Designing a minibinder against a Nudix hydrolase domain

How does a small helical protein grip a surface that is part grease, part bare backbone and part positive charge? That is the problem posed by this site on a Nudix hydrolase domain-containing protein from the Patescibacteria group. Its strands present small and hydrophobic residues among lysines and arginines, and a neighbouring helix adds more basic side chains. Every structure and binding effect described here comes from computation, and none is an experimental finding.

Target sequence: MNKNLVLVSGAIVFREQHNKPEWFLIKHQDDDVWEIPKVTVRRGESSVRAALRMMGEKAFMTTRVLEEVGRAGGVTNINGKIVPQRYLYYLMLSKSFAKDIIGFPDANWFDYSQTVKKLSSKREKTMLKEARGVYKKWKKERKAKKKNP

Starting binder, 64 residues: QRSLSELVKSPEGAREVVRALKEYTGHNEEAFREELALIPDDELSEEDKERLLEVFREIVREEQ

In silico complex, binder last:
Amino acid sequence: MNKNLVLVSGAIVFREQHNKPEWFLIKHQDDDVWEIPKVTVRRGESSVRAALRMMGEKAFMTTRVLEEVGRAGGVTNINGKIVPQRYLYYLMLSKSFAKDIIGFPDANWFDYSQTVKKLSSKREKTMLKEARGVYKKWKKERKAKKKNP
Amino acid sequence: QRSLSELVKSPEGAREVVRALKEYTGHNEEAFREELALIPDDELSEEDKERLLEVFREIVREEQ
Repeated sequence: MNKNLVLVSGAIVFREQHNKPEWFLIKHQDDDVWEIPKVTVRRGESSVRAALRMMGEKAFMTTRVLEEVGRAGGVTNINGKIVPQRYLYYLMLSKSFAKDIIGFPDANWFDYSQTVKKLSSKREKTMLKEARGVYKKWKKERKAKKKNP
Repeated sequence: QRSLSELVKSPEGAREVVRALKEYTGHNEEAFREELALIPDDELSEEDKERLLEVFREIVREEQ
């Protein structure tokens, strides 16, 4: 298959606090830039598995993947060579409790508007918008099932 | 580090980007168009995408 495609899996993780979603961002230590957690997919690994692995290992967070919310393309530079890059973003539910310790050294939860404001990348702002749409559908369907089992 | 938009302004940069994408898509024009469509409009404008498609066609012709 394609040896030179770099796959990146993005984890758009939410939790519910007081019936409102909060979204998880991490901050780069060096430049004070907030971003959606993401990880390069390993050989032999699915992009879903990569997102779960990153959140478990780095955030000490148990999560559940609900849906792929979008894809984006681009290029990246590896050892002076331009290679194609593809991002896959997933809406993920945090199963961690409110008291859980966040494993990333600089991370926090924000409401939607704060999350959009903190993201500097249009790609990530767009993916967050898509994720919020999927979340709203998911929540509506979940409420409907509880009323009409 | 250089933005994709800046990189493709030069003919040399444009060809480099097209060759990188072509390694993934092969000579398949529809696959190449699909890869361009995944790139956000603020990272690569529609005008630049159309220009890169022409560069792709040129390179394919050169390589048969």

At the start, binder Leu7, Glu16 and Ala20, on the first two helices, gather around target Ile82. Binder Leu38, on the third helix, lies against the target strand running from Arg71 to Gly73, and the loop after it reaches target Lys122 and Arg123. Each design mutates the template, meaning the best binder so far, and is compared with it. All mutations are in the binder.

1. What do p.Leu21Thr, p.Leu38Phe and p.Glu43Ile do together? Prediction: binding is much weaker. In the template, Leu21 grazes target Pro84, Leu38 rests on target Arg71 and Ala72 while hydrogen bonding backbone to backbone with Gly73, and Glu43 forms a salt bridge with target Arg123. The mutant has no reliable bound pose. Isoleucine cannot keep that salt bridge and phenylalanine may crowd the strand, but their effects cannot be separated.

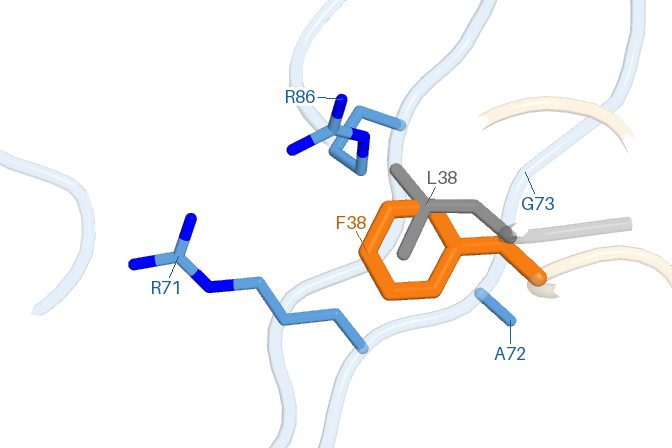
The p.Leu38Phe site beside target Arg71, Ala72, Gly73 and Arg86, with the old side chain gray, the new one orange and target residues blue. Dashes in these pictures mark polar contacts in a single prediction; only those that persist from model to model count as bonds in the text.

2. How does the binder respond to p.Glu23Gln, p.Ile39Leu and p.Glu43Gln? Prediction: affinity is far lower, with no dependable placement on the target. Template Glu23 hydrogen bonds to target Asn4 and pairs with Lys81, while Ile39 lies over target Gly73. Glutamine has roughly the shape of glutamate without its charge, so giving up the salt bridges to target Lys81 and Arg123 is a plausible cause. The reshaped side chain at 39 could also contribute.

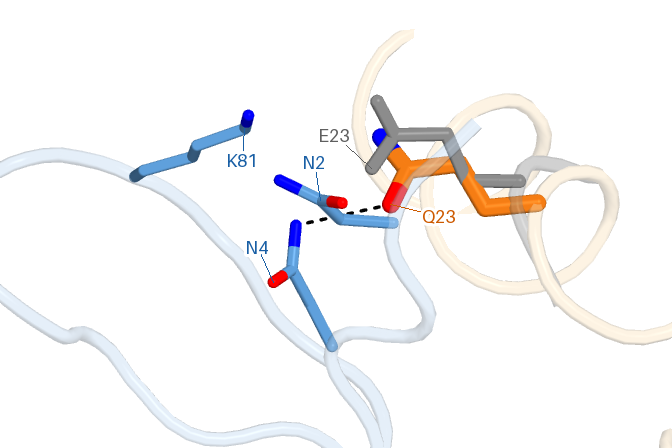
The p.Glu23Gln site with target Asn2, Asn4 and Lys81.

3. What comes of p.Leu4Ile, p.Asn28Asp and p.Phe32Val? Prediction: the modelled interface improves. On the binder's first helix, Leu4 only brushes target Val75, whereas Ile4 settles against it. Binder Leu21 also gains a firmer contact with target Pro84. Positions 28 and 32 make no lasting target contact before or after, so any effect of theirs is presumably indirect. Closer hydrophobic packing may explain the gain, and all three mutations enter the template.

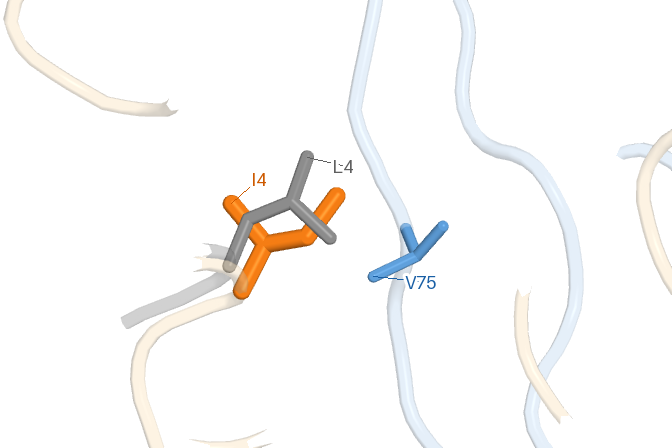
The p.Leu4Ile site with target Val75.

4. Where do p.Val32Phe and p.Leu38Glu lead? Prediction: this design is expected to be a much weaker binder, and no convincing complex emerges. Position 32 merely regains the phenylalanine with which the starting design docked, so suspicion falls on 38. Although target arginines are nearby, glutamate probably makes a poor substitute for leucine's nonpolar surface against target Ala72 and the stalk of Arg71.

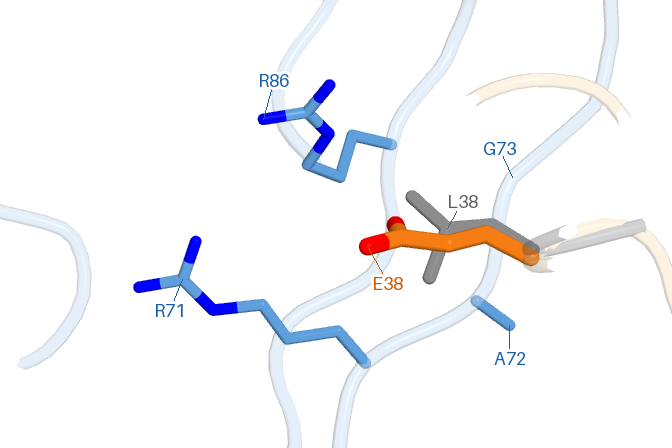
The p.Leu38Glu site with target Arg71, Ala72, Gly73 and Arg86.

5. What about p.Val17Pro, p.Leu38Ile and p.Pro40Lys? Prediction: the combination is expected to reduce affinity sharply, leaving the pose uncertain. Template Val17 lightly touches target Val75 and Ile82, and Pro40 leans on target Arg123. Each change carries a risk: proline interrupts the second helix's hydrogen bonding, isoleucine branches close to the backbone that pairs with target Gly73, and lysine brings positive charge toward an arginine.

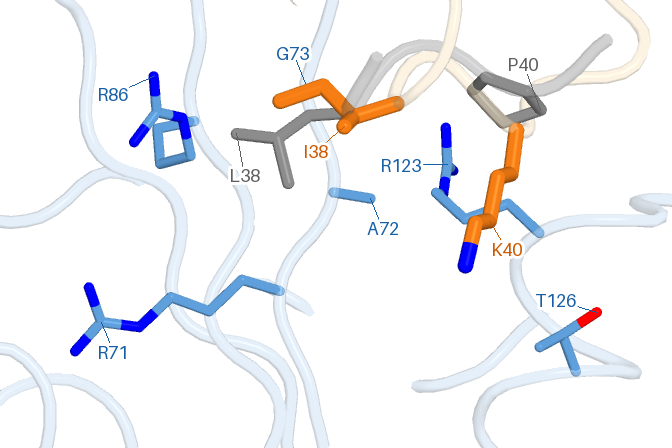
The p.Leu38Ile and p.Pro40Lys sites with target Arg71, Ala72, Gly73, Arg86 and Arg123.

6. What is the effect of p.Glu16Leu with p.Tyr24Trp? Prediction: binding is weaker. Both sit on the binder's second helix. Glu16 lies against target Ile82, but Leu16, despite being more hydrophobic, hardly reaches it. Trp24 keeps the tyrosine's contacts with target Leu5 and Pro84 and adds Asn2. The loosened grip on Ile82 may be responsible, or the larger ring may fit less comfortably.

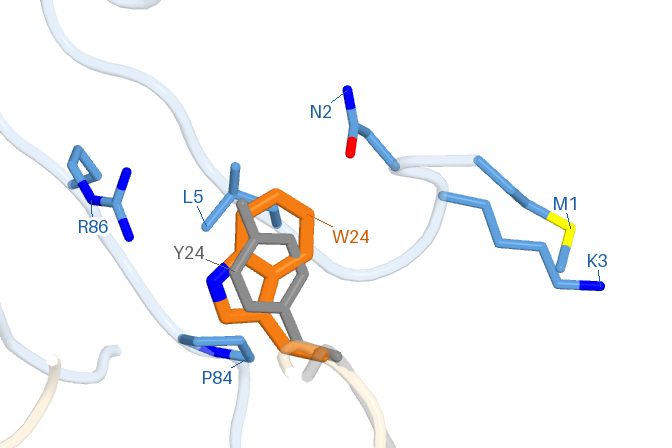
The p.Tyr24Trp site with target Asn2, Leu5, Pro84 and Arg86.

7. How do p.Ala20Thr and p.Tyr24Ile fare? Prediction: the modelled interface deteriorates badly. Ala20 simply rests on target Ile82; Thr20 also hydrogen bonds to its backbone and touches Val83 and Pro84. However, Ile24 keeps Pro84 while losing target Leu5, binder Leu21 leaves Pro84, and the salt bridge from binder Glu23 to target Lys81 disappears. Two beta-branched residues may shift the second helix, costing more than the new contacts repay.

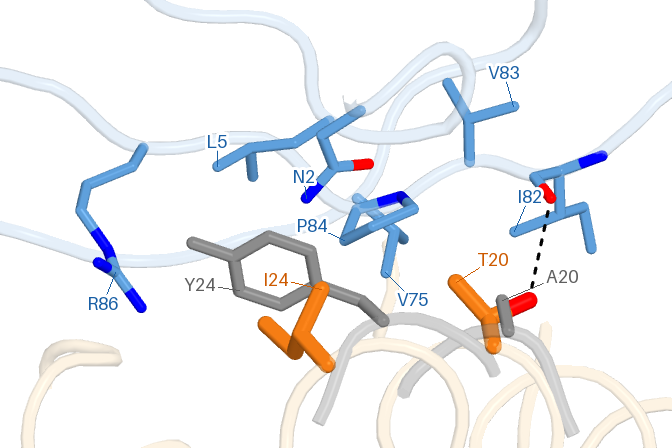
The p.Tyr24Ile and p.Ala20Thr sites with target Leu5, Ile82, Val83 and Pro84.

8. What follows from p.Ile4Met and p.Leu38Arg? Prediction: affinity drops steeply. Met4 keeps target Val75 and adds Gly74. Arg38 retains target Ala72 and the backbone bond to Gly73, but gives up Arg71 and sits near the like charge of Arg86. Elsewhere, binder Tyr24 gains a hydrogen bond to target Arg86 and Leu21 slips off Pro84. Repulsion may add to a broader problem, since every replacement for Leu38, charged or not, accompanies a large predicted loss.

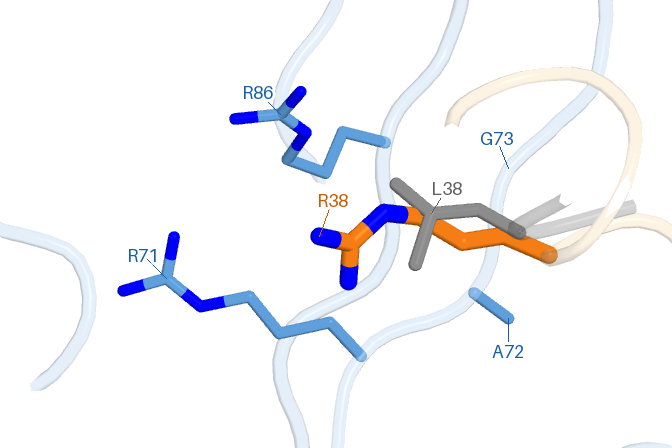
The p.Leu38Arg site with target Arg71, Ala72, Gly73 and Arg86.

9. What happens with p.Glu16Leu, p.Glu35Phe and p.Asp42Thr? Prediction: the design is expected to be a far weaker binder, with no trustworthy pose. Three acids go at once: Glu16 beside target Ile82, Glu35 in its salt bridge with target Arg86, and Asp42 against target Lys122. Leu16 still allows docking in design 6, which points toward the other two changes or the cumulative loss of negative charge.

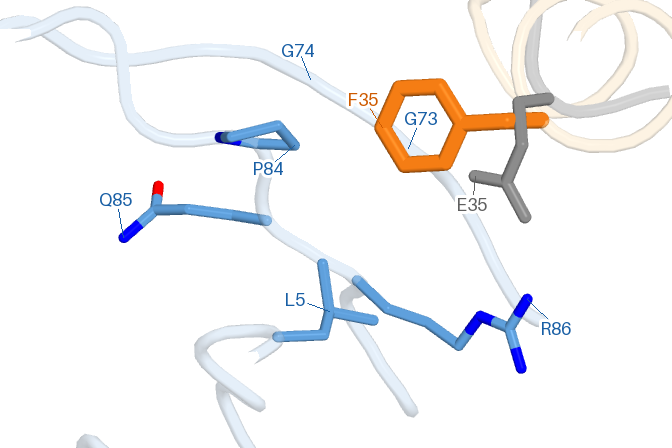
The p.Glu35Phe site with target Leu5, Gly73, Gly74, Pro84 and Arg86.

10. What do p.Ile39Leu and p.Pro40Asp bring to the binder's loop? Prediction: binding is much weaker, and the complex is not confidently defined. Template Ile39 covers target Gly73 and Gly74, whose lack of side chains may make the covering residue's shape important. Aspartate might seem a natural partner for target Arg123, but it lacks the nonpolar surface that Pro40 lays against it. Either change could be responsible.

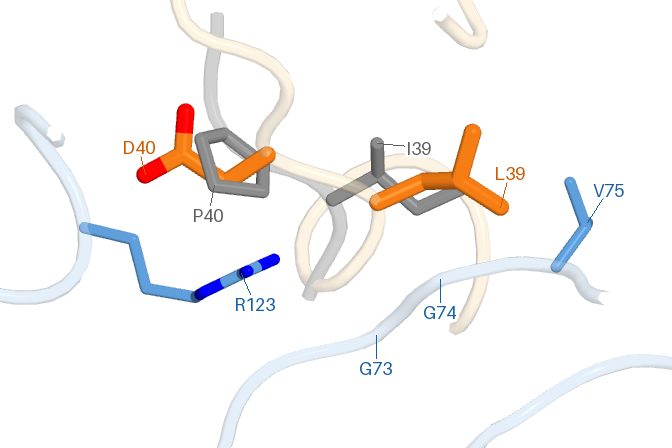
The p.Ile39Leu and p.Pro40Asp sites with target Gly73, Gly74, Val75 and Arg123.

11. How does the pair p.Glu16Trp and p.Pro40Trp behave? Prediction: it is expected to reduce affinity greatly. The template's contacts, Glu16 on target Ile82 and Pro40 on target Arg123, give way to no credible docked arrangement. Tryptophan can stack on arginine, but these large, rigid rings may not fit at one or both sites.

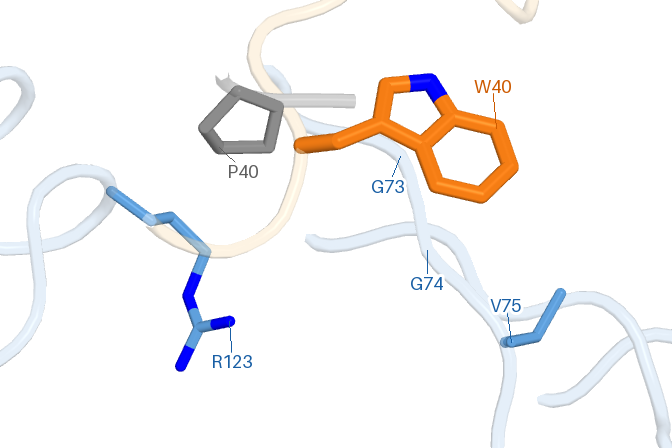
The p.Pro40Trp site with target Gly73, Gly74, Val75 and Arg123.

12. What results from p.Leu21Arg and p.Asp42Phe? Prediction: affinity is much lower, and the binder finds no reliable position. Arginine puts a charge where Leu21 meets the nonpolar ring of target Pro84, and phenylalanine removes the acid next to target Lys122. Both make the binder more positive, which probably suits this basic site poorly.

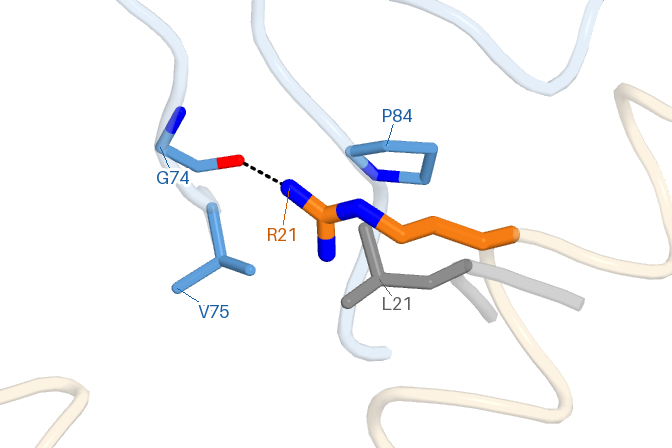
The p.Leu21Arg site with target Gly74, Val75 and Pro84.

13. What about p.Tyr24Leu with p.Pro40Met? Prediction: the pair is expected to enhance affinity. Leu24 preserves the tyrosine's contacts with target Leu5 and Pro84 using a smaller side chain. Where Pro40 touches only target Arg123, Met40 reaches Lys122 too. Lysine and arginine have long hydrocarbon stalks, and a flexible, uncharged methionine may lie along them better than the other residues tried here. Neither mutation is tested alone, and both join the template.

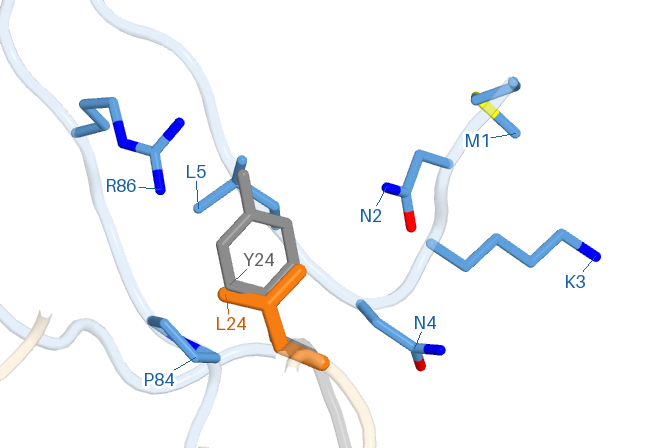
The p.Tyr24Leu site with target Asn2, Asn4, Leu5, Pro84 and Arg86.

14. What is the outcome of p.Leu7His and p.His27Asn? Prediction: binding is essentially unchanged. His7 rests on target Ile82 just as Leu7 does, and loop position 27 has no persistent target contact with either side chain. These positions appear to allow some variation, but the template stays as it is.

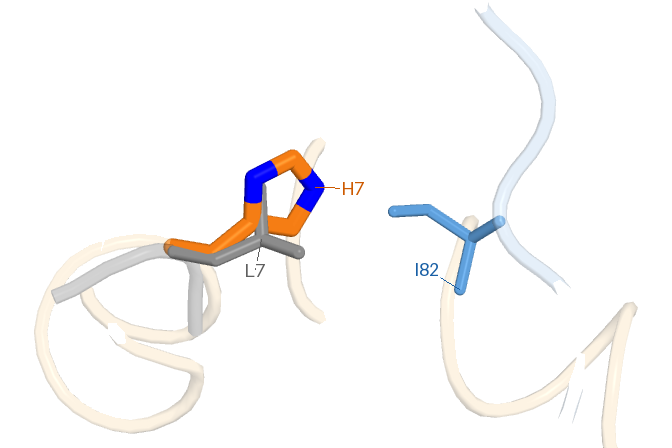
The p.Leu7His site with target Ile82.

15. Where do p.Leu24Phe and p.Asp42Gln take the design? Prediction: the modelled interface deteriorates markedly. Phe24 still touches target Leu5 and Pro84, and Gln42 still touches target Lys122. The losses are elsewhere: binder Leu38 leaves target Ala72, while Met40's packing and Asp41's salt bridge with Lys122 both vanish. Removing the charge at 42 may loosen the loop, or the ring at 24 may shift the whole binder.

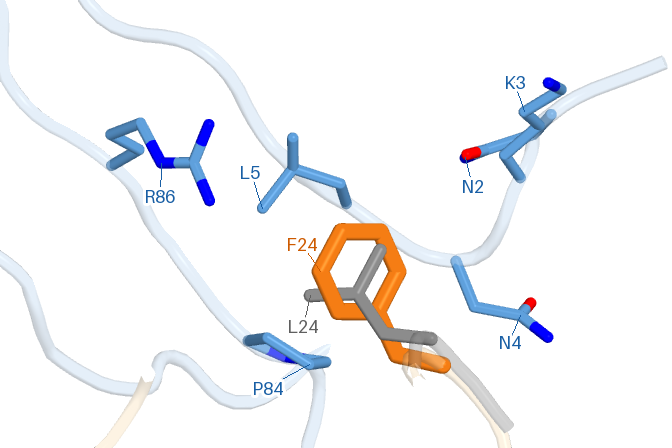
The p.Leu24Phe site with target Asn2, Leu5, Pro84 and Arg86.

16. What do p.Ala14Leu and p.Leu21Tyr do? Prediction: this design is expected to be a stronger binder. Leu21 contacts only target Pro84, whereas Tyr21 spans Pro84 and Val75. A broad aromatic face plausibly covers this nonpolar patch better than leucine, threonine or arginine. Position 14 makes no stable target contact either way, though leucine could help by supporting the binder's fold. Both mutations are kept.

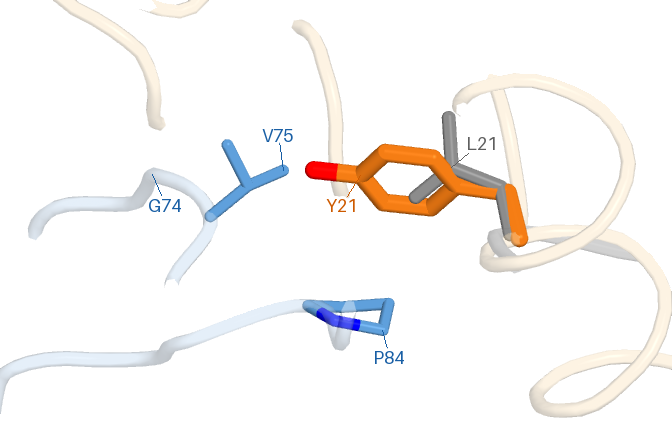
The p.Leu21Tyr site with target Gly74, Val75 and Pro84.

Design 16 is the best overall, with a confidently modelled interface and much stronger predicted binding than the start. It carries p.Leu4Ile, p.Ala14Leu, p.Leu21Tyr, p.Tyr24Leu, p.Asn28Asp, p.Phe32Val and p.Pro40Met.

Final binder: QRSISELVKSPEGLREVVRAYKELTGHDEEAVREELALIMDDELSEEDKERLLEVFREIVREEQ

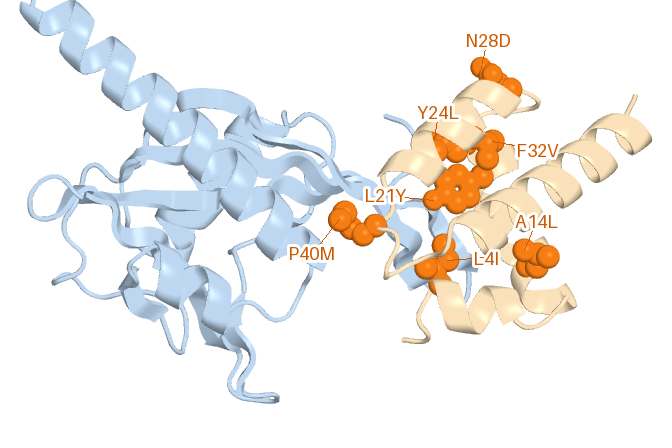
The final complex, with the target pale blue, the binder pale orange and side chains that differ from the start as orange spheres.

So what does this target want? Since the mutations come in groups, preferences at single positions are inferences. The predictions favor close hydrophobic cover of target Leu5, Val75, Ile82 and Pro84, supplied by binder Ile4, a small Ala20, an aromatic Tyr21 and an aliphatic Leu24, with some freedom at position 7. They favor keeping binder Leu38, with its backbone bond to target Gly73, and Ile39 over the glycines, followed by a flexible, nonpolar Met40 along target Lys122 and Arg123.

Around this core, the predictions favor acids: binder Glu23 for target Lys81, Glu35 for Arg86, Asp41 and Asp42 beside Lys122, and Glu43 for Arg123, with Glu16 retained against Ile82. They disfavor stripping those acids, adding positive charge at the interface, replacing Leu38, putting proline or crowded beta-branched residues into the second helix, and introducing tryptophan at 16, 24 or 40.